# Designing a minibinder against a LysR family regulator

The site on this LysR family transcriptional regulator from Enterobacteriaceae posed a problem of mixed chemistry. Serines, glutamines and arginines lay beside a small nonpolar patch, and polar groups like these give up their contact with water at a cost. How should a 94-residue minibinder cover such a surface?

Target sequence: MELRQLRYFVRIIETGSMGSAAQDLDIGVSALSQQMSRLENELAIRLLQRTSRGVTPTNAGLAFYSQAQLALRHADNAILAAREARLSGHVSVGMAPSTASILGILYPCHAGKLCRCPTACGGKLVR

Starting binder sequence: SLRNATITVTVEGPDGKKATDTGPVEYEEDDFQKVIDVARDMVFVKADELGVDLSEDDFEPEIIDKRSARVKIKGKNYILRIDENGNAILTRIN

Predicted structure:
């Protein structure tokens, strides 16, 4: 199982269309189809279904989608953590902006401070 | 053993407009279903571009042998066959 397969799967679900996903990913439809087939075969589980309204996840596909998004976020965070450690000699903990919500919820910051703006804590907003 | 083919699909919409896609597929010699599955996804994409609603139940393959299948798509009959040059073409019958 490869991270690019998770990125491809997530993009298909987000767009609801294998054609739109292939275009966004700058690959051919046949290549995207084969990567999804390989993923489903490795799991022995159908993740996608084709309907008159486009491509939608199966029940297993929806559960997998939730975990695939988390895995991709952690992979991105691992890269960011490595870059922060290289530049500063340490990694700031608790500064991830992903917990931002409506009406200015305060973020956990380094050293126990709370911030209204994610960027003020040295983190970036993660979608 | 692993083989390569080039799939070409052409879909015709209700207004007579056509859309074509071509792409490679890697498959095992005894797993023609792989070629059929990729062709199906290519057909669905082109059908969506033409505003033709398709679902999995509308794509009805029947394997003939290791290199060919009949495919019924919304009442229209096609054949998908890999030729000796490795081209897999979805062709309408009559």
């Amino acid at each position: 199982m490869e991270l690019r397969q998770l990125r491809y799967f997530v993009r298909i679900i987000e767009t609801g269309s294998m054609g739109s996903a292939a275009q966004d990913l700058d690959i051919g439809v046949s290549a995207l189809s084969q990567q999804m087939s390989r993923l489903e075969n490795e799991l022995a589980i159908r993740l996608l279904q084709r309907t008159s309204r486009g491509v939608t996840p199966t029940n297993a596909g929806l559960a997998f989608y939730s975990q695939a998004q988390l895995a991709l976020r952690h992979a991105d965070n691992a890269i960011l953590a490595a870059r922060e450690a290289r530049l500063s000699g340490h990694v700031s903990v608790g500064m991830a902006p992903s917990t931002a919500s409506i009406l200015g919820i305060l973020y956990p910051c380094h050293a126990g401070k709370l911030c209204r703006c994610p960027t003020a804590c040295g983190g970036k907003l993660v979608r | 053993s692993l083989r390569n083919a080039t799939i070409t699909v052409t879909v015709e919409g209700p207004d007579g407009k056509k859309a074509t896609d071509t792409g490679p597929v890697e498959y095992e010699e005894d797993d023609f279903q792989k070629v059929i599955d990729v062709a199906r996804d290519m057909v669905f994409v082109k059908a969506d571009e033409l505003g033709v609603d398709l679902s999995e139940d509308d794509f009805e393959p029947e394997i003939i042998d290791k290199r060919s299948a009949r495919v019924k798509i919304k009442g229209k009959n096609y054949i998908l066959r890999i030729d000796e040059n490795g081209n897999a073409i979805l062709t309408r019958i009559n």

All structures and outcomes here came from computed comparisons of modelled interfaces, not from measurement. Each mutant carried substitutions in the binder and was compared with the incumbent, the best design up to that point.

## Glu26Leu/Glu56Met

The thing to know about Glu26Leu/Glu56Met is that it weakened the predicted interaction. Binder Glu26, in the second strand, had formed a salt bridge with target Arg38. Glu56, in a loop, had paired with target Arg46 and made a backbone hydrogen bond to target Arg50. The nonpolar replacements lost these interactions, which probably explained the decline, and the starting design stayed.

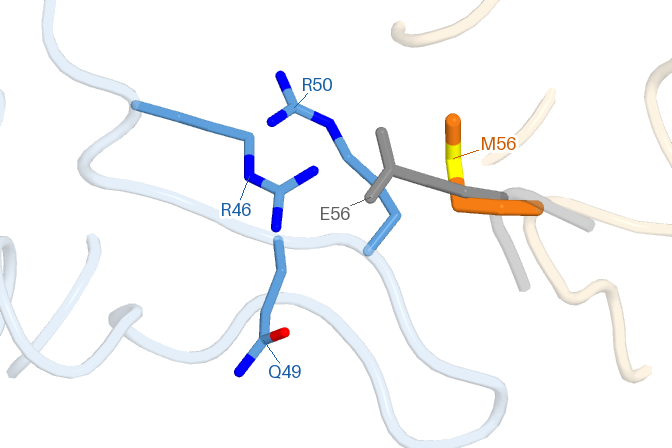
Glu56Met near target Arg46, Gln49 and Arg50, with the old side chain gray, the new one orange and target residues blue. Each close-up shows one of several predicted models, with close polar atoms joined by dashes; the discussion ignores those that don't recur across predictions.

## Asp41Ser/Met42Leu

As I read the models, Asp41Ser/Met42Leu was a large loss for binding. Asp41, in the binder's first helix, had packed against target Met18, hydrogen-bonded to target Ser33 and paired with target Arg50, while Met42 only grazed the target. Serine may have been too short to fill aspartate's place, but the mutant could not be positioned reliably, so this remained a guess.

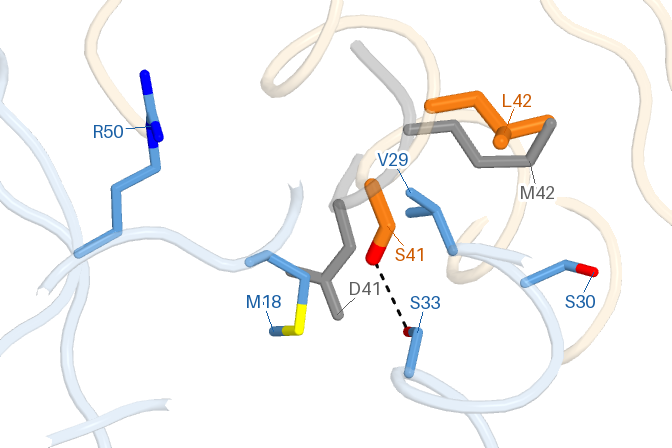
Asp41Ser/Met42Leu with target Met18, Val29, Ser30, Ser33 and Arg50.

## Pro24Ser

In silico, the Pro24Ser mutant's affinity declined relative to the incumbent. Both residues made backbone hydrogen bonds from the second strand to target Ser30 and Gln34, so the contacts offered no explanation. Proline's rigidity may have helped hold the strand in shape.

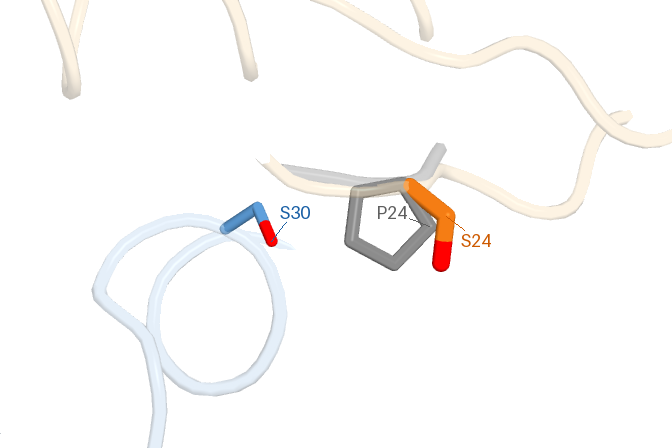
Pro24Ser beside target Ser30.

## Val25Ser

Predicted affinity following Val25Ser turned out essentially unchanged. Valine, next along the strand, had rested against target Gln34, which the smaller serine scarcely reached. That packing seemed to contribute little, and the incumbent was retained.

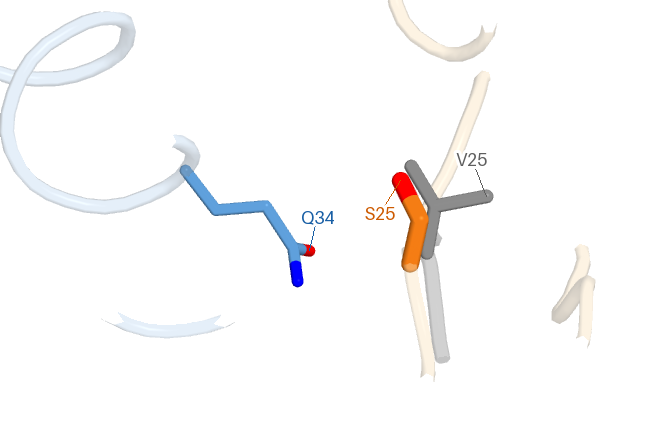
Val25Ser beside target Gln34.

## Asp41Gln

Introducing Asp41Gln left modelled binding about intact. Glutamine still packed against target Ser33 but gave up aspartate's hydrogen bond, salt bridge and contact with target Met18. Binder Asp48 now paired with target Arg50 instead, perhaps compensating. Asp41 was kept.

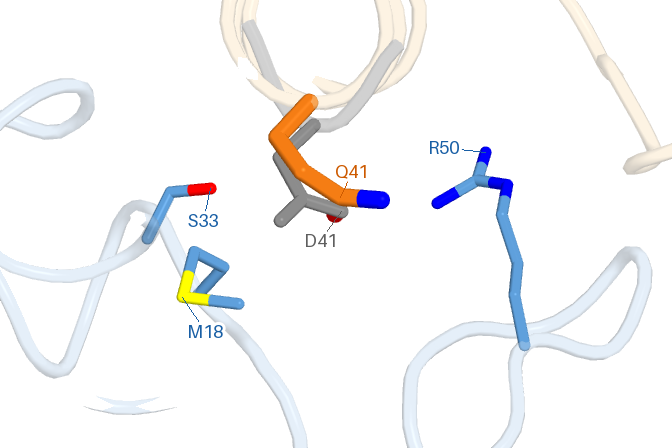
Asp41Gln with target Met18, Ser33 and Arg50.

## Lys34Thr/Val38Leu

In the Lys34Thr/Val38Leu mutant, predicted recognition of the target was poorer than in the incumbent. Threonine removed a positive charge near target Arg38 but made no lasting contact. Further along the helix, leucine lay against target Ser30 and Gln34, as valine had. Its bulk may have fitted less well, though neither substitution was tested alone.

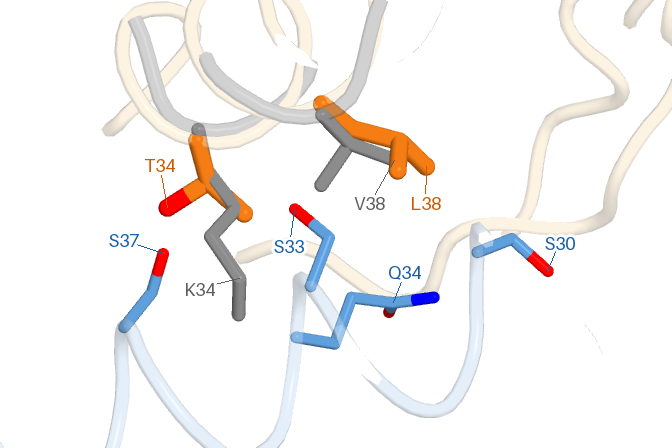
Val38Leu/Lys34Thr with target Ser30, Ser33, Gln34 and Ser37.

## Phe44Leu

Phe44Leu strengthened the computed interaction with the target. Both helix side chains packed against target Arg50, and leucine may simply have suited the arginine's aliphatic stem better. Elsewhere, binder Glu56 gained contact with target Gln49, while binder Glu26 lost its salt bridge. This mutant became the incumbent.

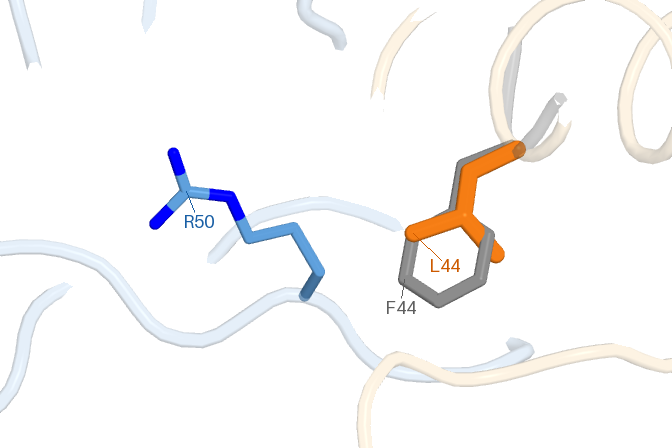
Phe44Leu beside target Arg50.

## Arg40Gln/Asp41Ser

The way I see it, Arg40Gln/Asp41Ser was a severe loss for predicted binding. Replacing binder Arg40 removed a like charge near target Arg50, but replacing Asp41 removed that residue's salt bridge partner. No trustworthy binding mode emerged. Ser41 was the natural suspect, being shared with the earlier mutant that behaved this way, although it was never isolated.

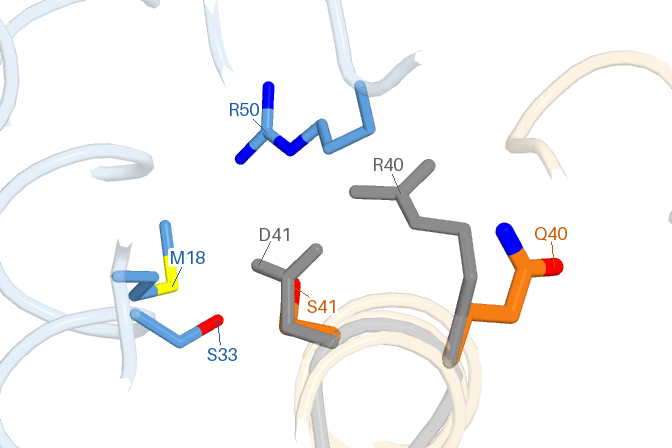
Asp41Ser/Arg40Gln laid onto the earlier design's pose, with target Met18, Ser33 and Arg50.

## Leu2Pro/Asn4Thr

The computed affinity of Leu2Pro/Asn4Thr fell below the incumbent's. Neither position, both in the binder's first strand, touched the target consistently before or after. The effect was presumably indirect, perhaps because proline, lacking a backbone NH, disturbed the strand.

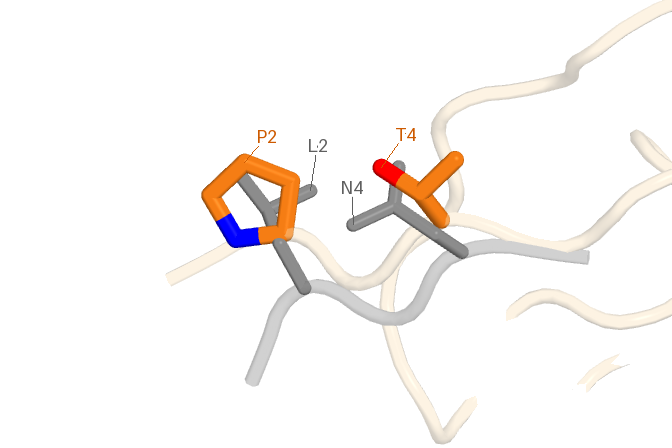
Leu2Pro/Asn4Thr, with no target residue close enough to draw.

## Lys34Met/Asp48His

Modelled affinity following Lys34Met/Asp48His turned out higher. In the helix, binder Lys34 had packed against target Gln34, and uncharged methionine extended that contact to target Ser37. Asp48 had only brushed target Ser52, whereas histidine packed against it and hydrogen-bonded to its backbone. The salt bridge from binder Glu26 to target Arg38 also returned. Either substitution could have supplied the gain, and both joined Leu44 in the new incumbent.

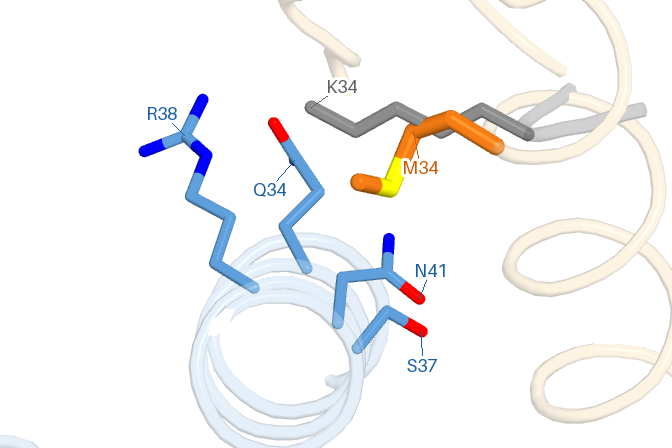
Lys34Met with target Gln34, Ser37, Arg38 and Asn41.

## Val25Gln

Introducing Val25Gln sharply lowered predicted binding. Glutamine kept valine's packing against target Gln34 and added a hydrogen bond to target Ser33. However, binder Pro24 lost its backbone hydrogen bond to target Gln34, and binder Met34 lost its packing there. The new bond may have come at the price of a poorer fit around it.

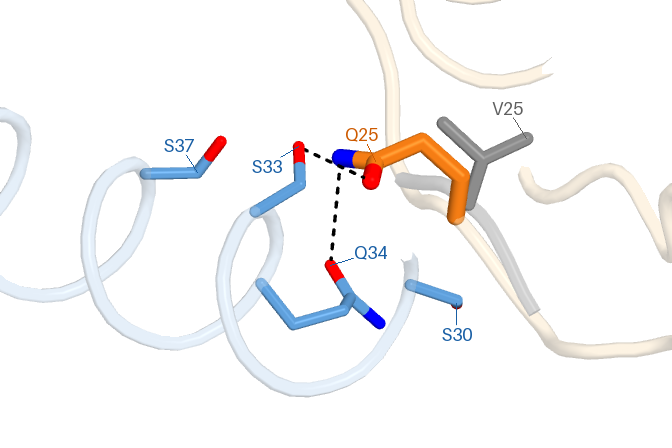
Val25Gln with target Ser30, Ser33, Gln34 and Ser37, the old binder laid onto the new pose.

## Glu26Asn/Val38Thr

With Glu26Asn/Val38Thr, modelled recognition was about equal to the incumbent's. Asparagine lost the salt bridge but preserved the backbone hydrogen bonds to target Gln34 and Arg38, suggesting that the charge was dispensable. Threonine, shaped much like valine, still covered target Ser30 and Gln34, though no longer Ser33. Neither was adopted.

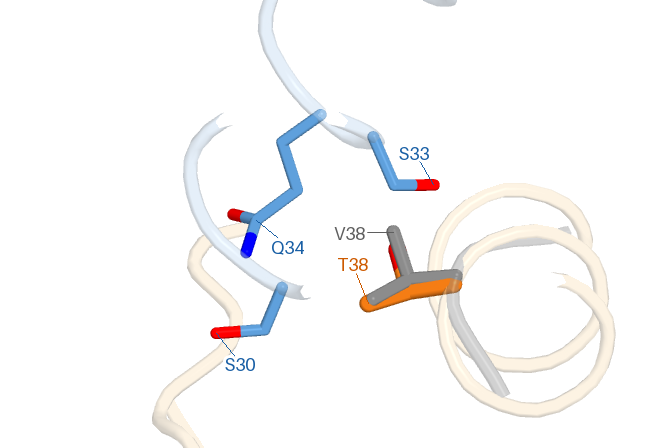
Val38Thr with target Ser30, Ser33 and Gln34.

## Val25Tyr

The point about Val25Tyr is that it left the predicted interaction much as it was. Tyrosine packed against target Gln34 as valine had, so bulk alone could not explain glutamine's result. Binder Pro24 again lost its bond to target Gln34, but new packing of binder Glu26 and Met34 against target Arg38 may have offset this. Val25 stayed.

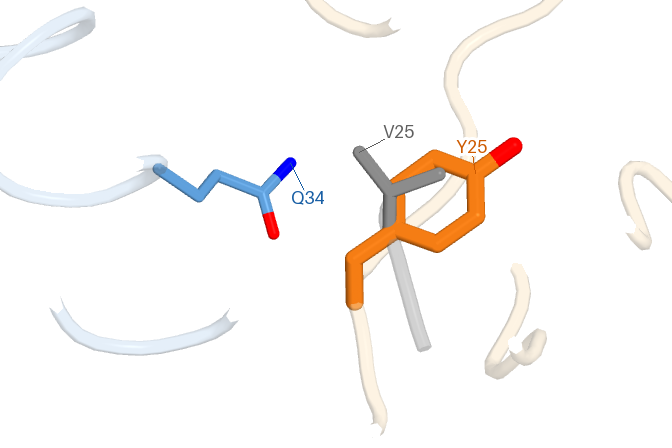
Val25Tyr beside target Gln34.

## Glu56Val

On my reading, Glu56Val was a loss for computed binding. Valine still touched target Arg50 but lost the backbone hydrogen bond to it, along with the salt bridge to target Arg46 and the packing against target Gln49. This single substitution showed that the loop glutamate mattered in its own right, probably for both its reach and its charge.

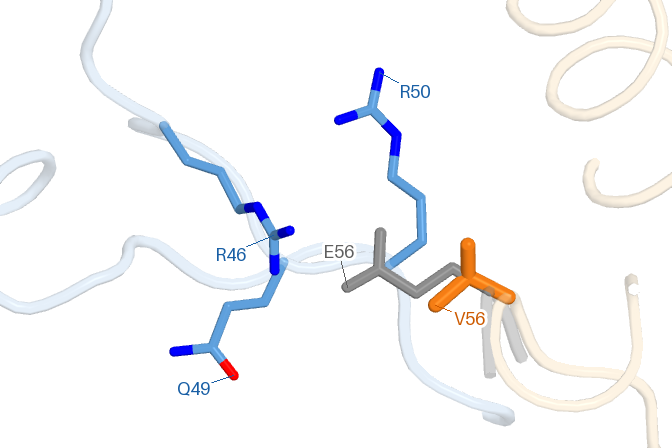
Glu56Val with target Arg46, Gln49 and Arg50.

## Leu54Tyr/Glu56Tyr

In silico, the affinity of Leu54Tyr/Glu56Tyr dropped far below the incumbent's. Binder Leu54 had skimmed target Thr51 and Ser52, and Tyr54 made no stable contact. Of glutamate's interactions, Tyr56 retained only packing against target Arg50. Binder His48 also lost its hydrogen bond and Ser55 its contact with target Thr51, suggesting that the rings unsettled the whole loop region.

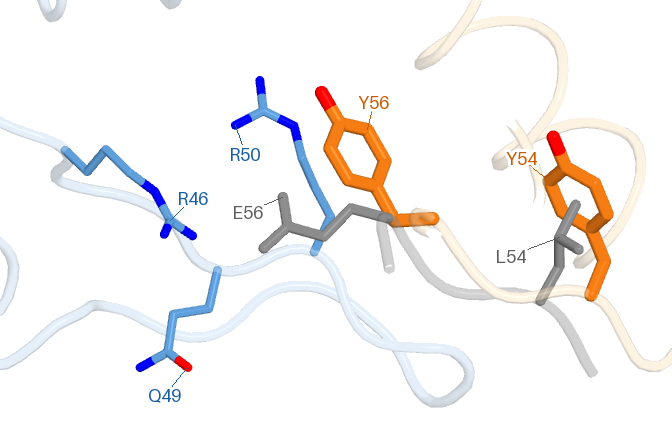
Glu56Tyr/Leu54Tyr with target Arg46, Gln49 and Arg50.

## Leu54Ile

Expected affinity following Leu54Ile proved about the same. Both isomers made only glancing contact with target Thr51 and Ser52, leaving little for a change in branching to affect. Leucine remained.

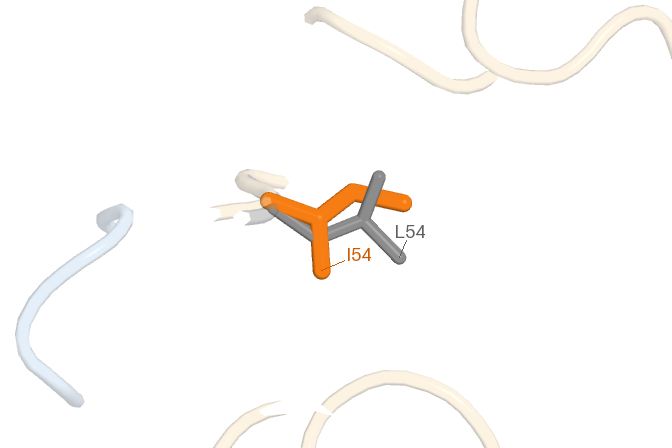
Leu54Ile, with no target residue near enough to draw.

## Gly23Thr

Introducing Gly23Thr greatly lowered modelled binding. Glycine, in the second strand, had hardly touched target Ser30, whereas threonine packed against it and formed a hydrogen bond. But the binder shifted, its Pro24 lost the backbone bonds to target Ser30 and Gln34, and its Glu26 lost the salt bridge. The strand's close approach apparently left no room for this side chain.

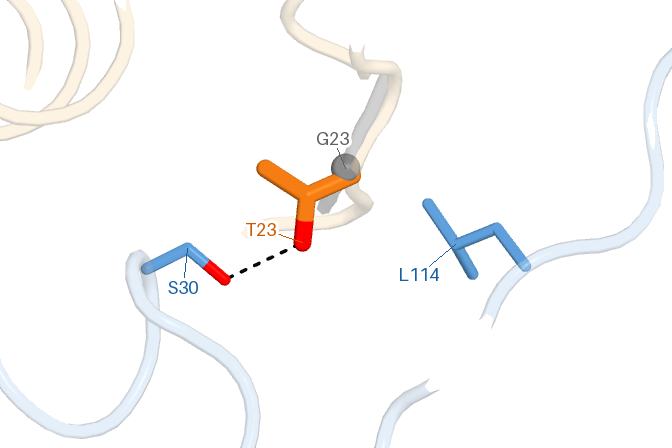
Gly23Thr with target Ser30 and Leu114, the old binder laid onto the new pose.

## Arg40Tyr/Glu56Asn

In the Arg40Tyr/Glu56Asn mutant, predicted recognition was far poorer than in the incumbent. Tyrosine removed the like charge near target Arg50 but found no regular partner. Asparagine, shorter than glutamate and neutral, lost the salt bridge to target Arg46 and scarcely reached target Arg50. The decline fitted the other replacements of Glu56, although Tyr40 may have contributed.

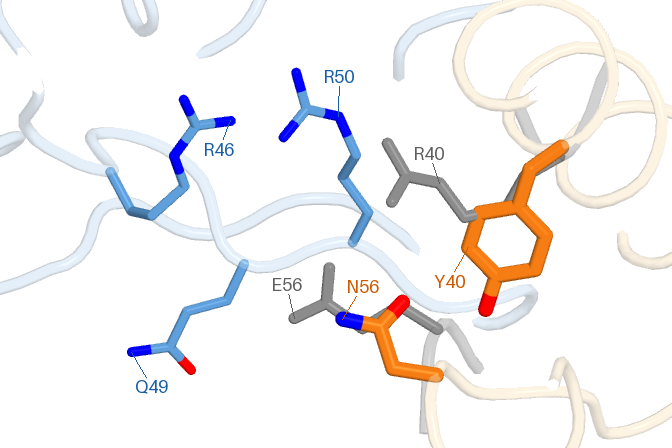
Glu56Asn/Arg40Tyr with target Arg46, Gln49 and Arg50.

## Asp41Glu/Val45Met

The thing to know about Asp41Glu/Val45Met is that it greatly weakened the computed interaction. Glutamate kept the salt bridge to target Arg50 but lost the hydrogen bond to target Ser33. One helical turn away, Val45 had nestled against target Met18, Gly19 and Val29, while methionine met only Val29. Since the similarly long Gln41 had been tolerated in the starting design, Met45 seemed the likelier cause, though this was untested.

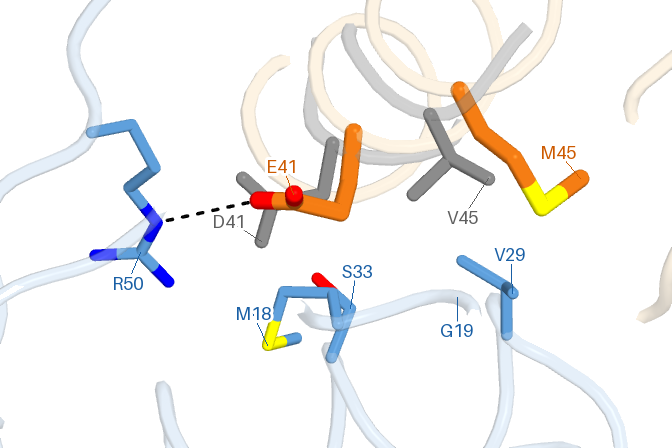
Asp41Glu/Val45Met with target Met18, Gly19, Val29, Ser33 and Arg50.

## The resulting design

The best design carried Lys34Met/Phe44Leu/Asp48His. Its predicted binding was far better than that of the starting design, and its interface was modelled with confidence.

Final binder sequence: SLRNATITVTVEGPDGKKATDTGPVEYEEDDFQMVIDVARDMVLVKAHELGVDLSEDDFEPEIIDKRSARVKIKGKNYILRIDENGNAILTRIN

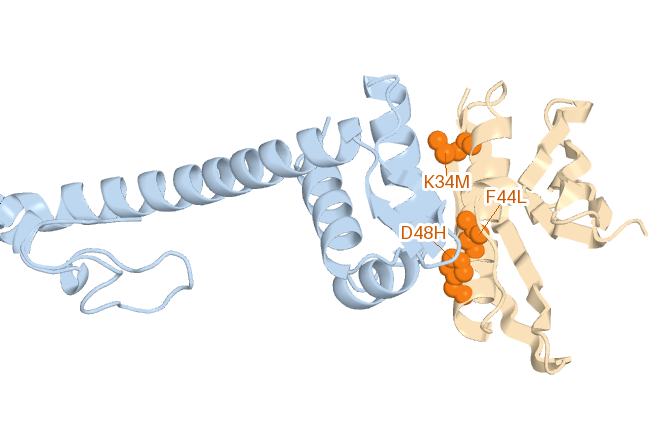
The final complex, with the target pale blue, the binder pale orange and side chains that differ from the start as orange spheres.

## What this target wants from a binder

The predictions favored a strand lying close against target Ser30, Gln34 and Arg38, held by backbone hydrogen bonds from binder Pro24 and Glu26, with glycine leaving room at position 23. Position 25 accepted valine, serine or tyrosine, but not glutamine.

Along the binder helix, they favored compact residues at 38 and 45, the latter on the patch formed by target Met18, Gly19 and Val29, and leucine over phenylalanine at 44, against target Arg50. Met34 and His48 were favored as a pair, adding packing and a hydrogen bond to the backbone of target Ser52. Position 41 suited aspartate or glutamine. In the loop, the models called for Glu56, spanning target Arg46, Gln49 and Arg50.

The predictions argued against replacing Gly23, Pro24 or Glu56 and, less directly, against serine at 41 or a long side chain at 45. They also warned against adding a hydrogen bond at the expense of the strand's existing fit.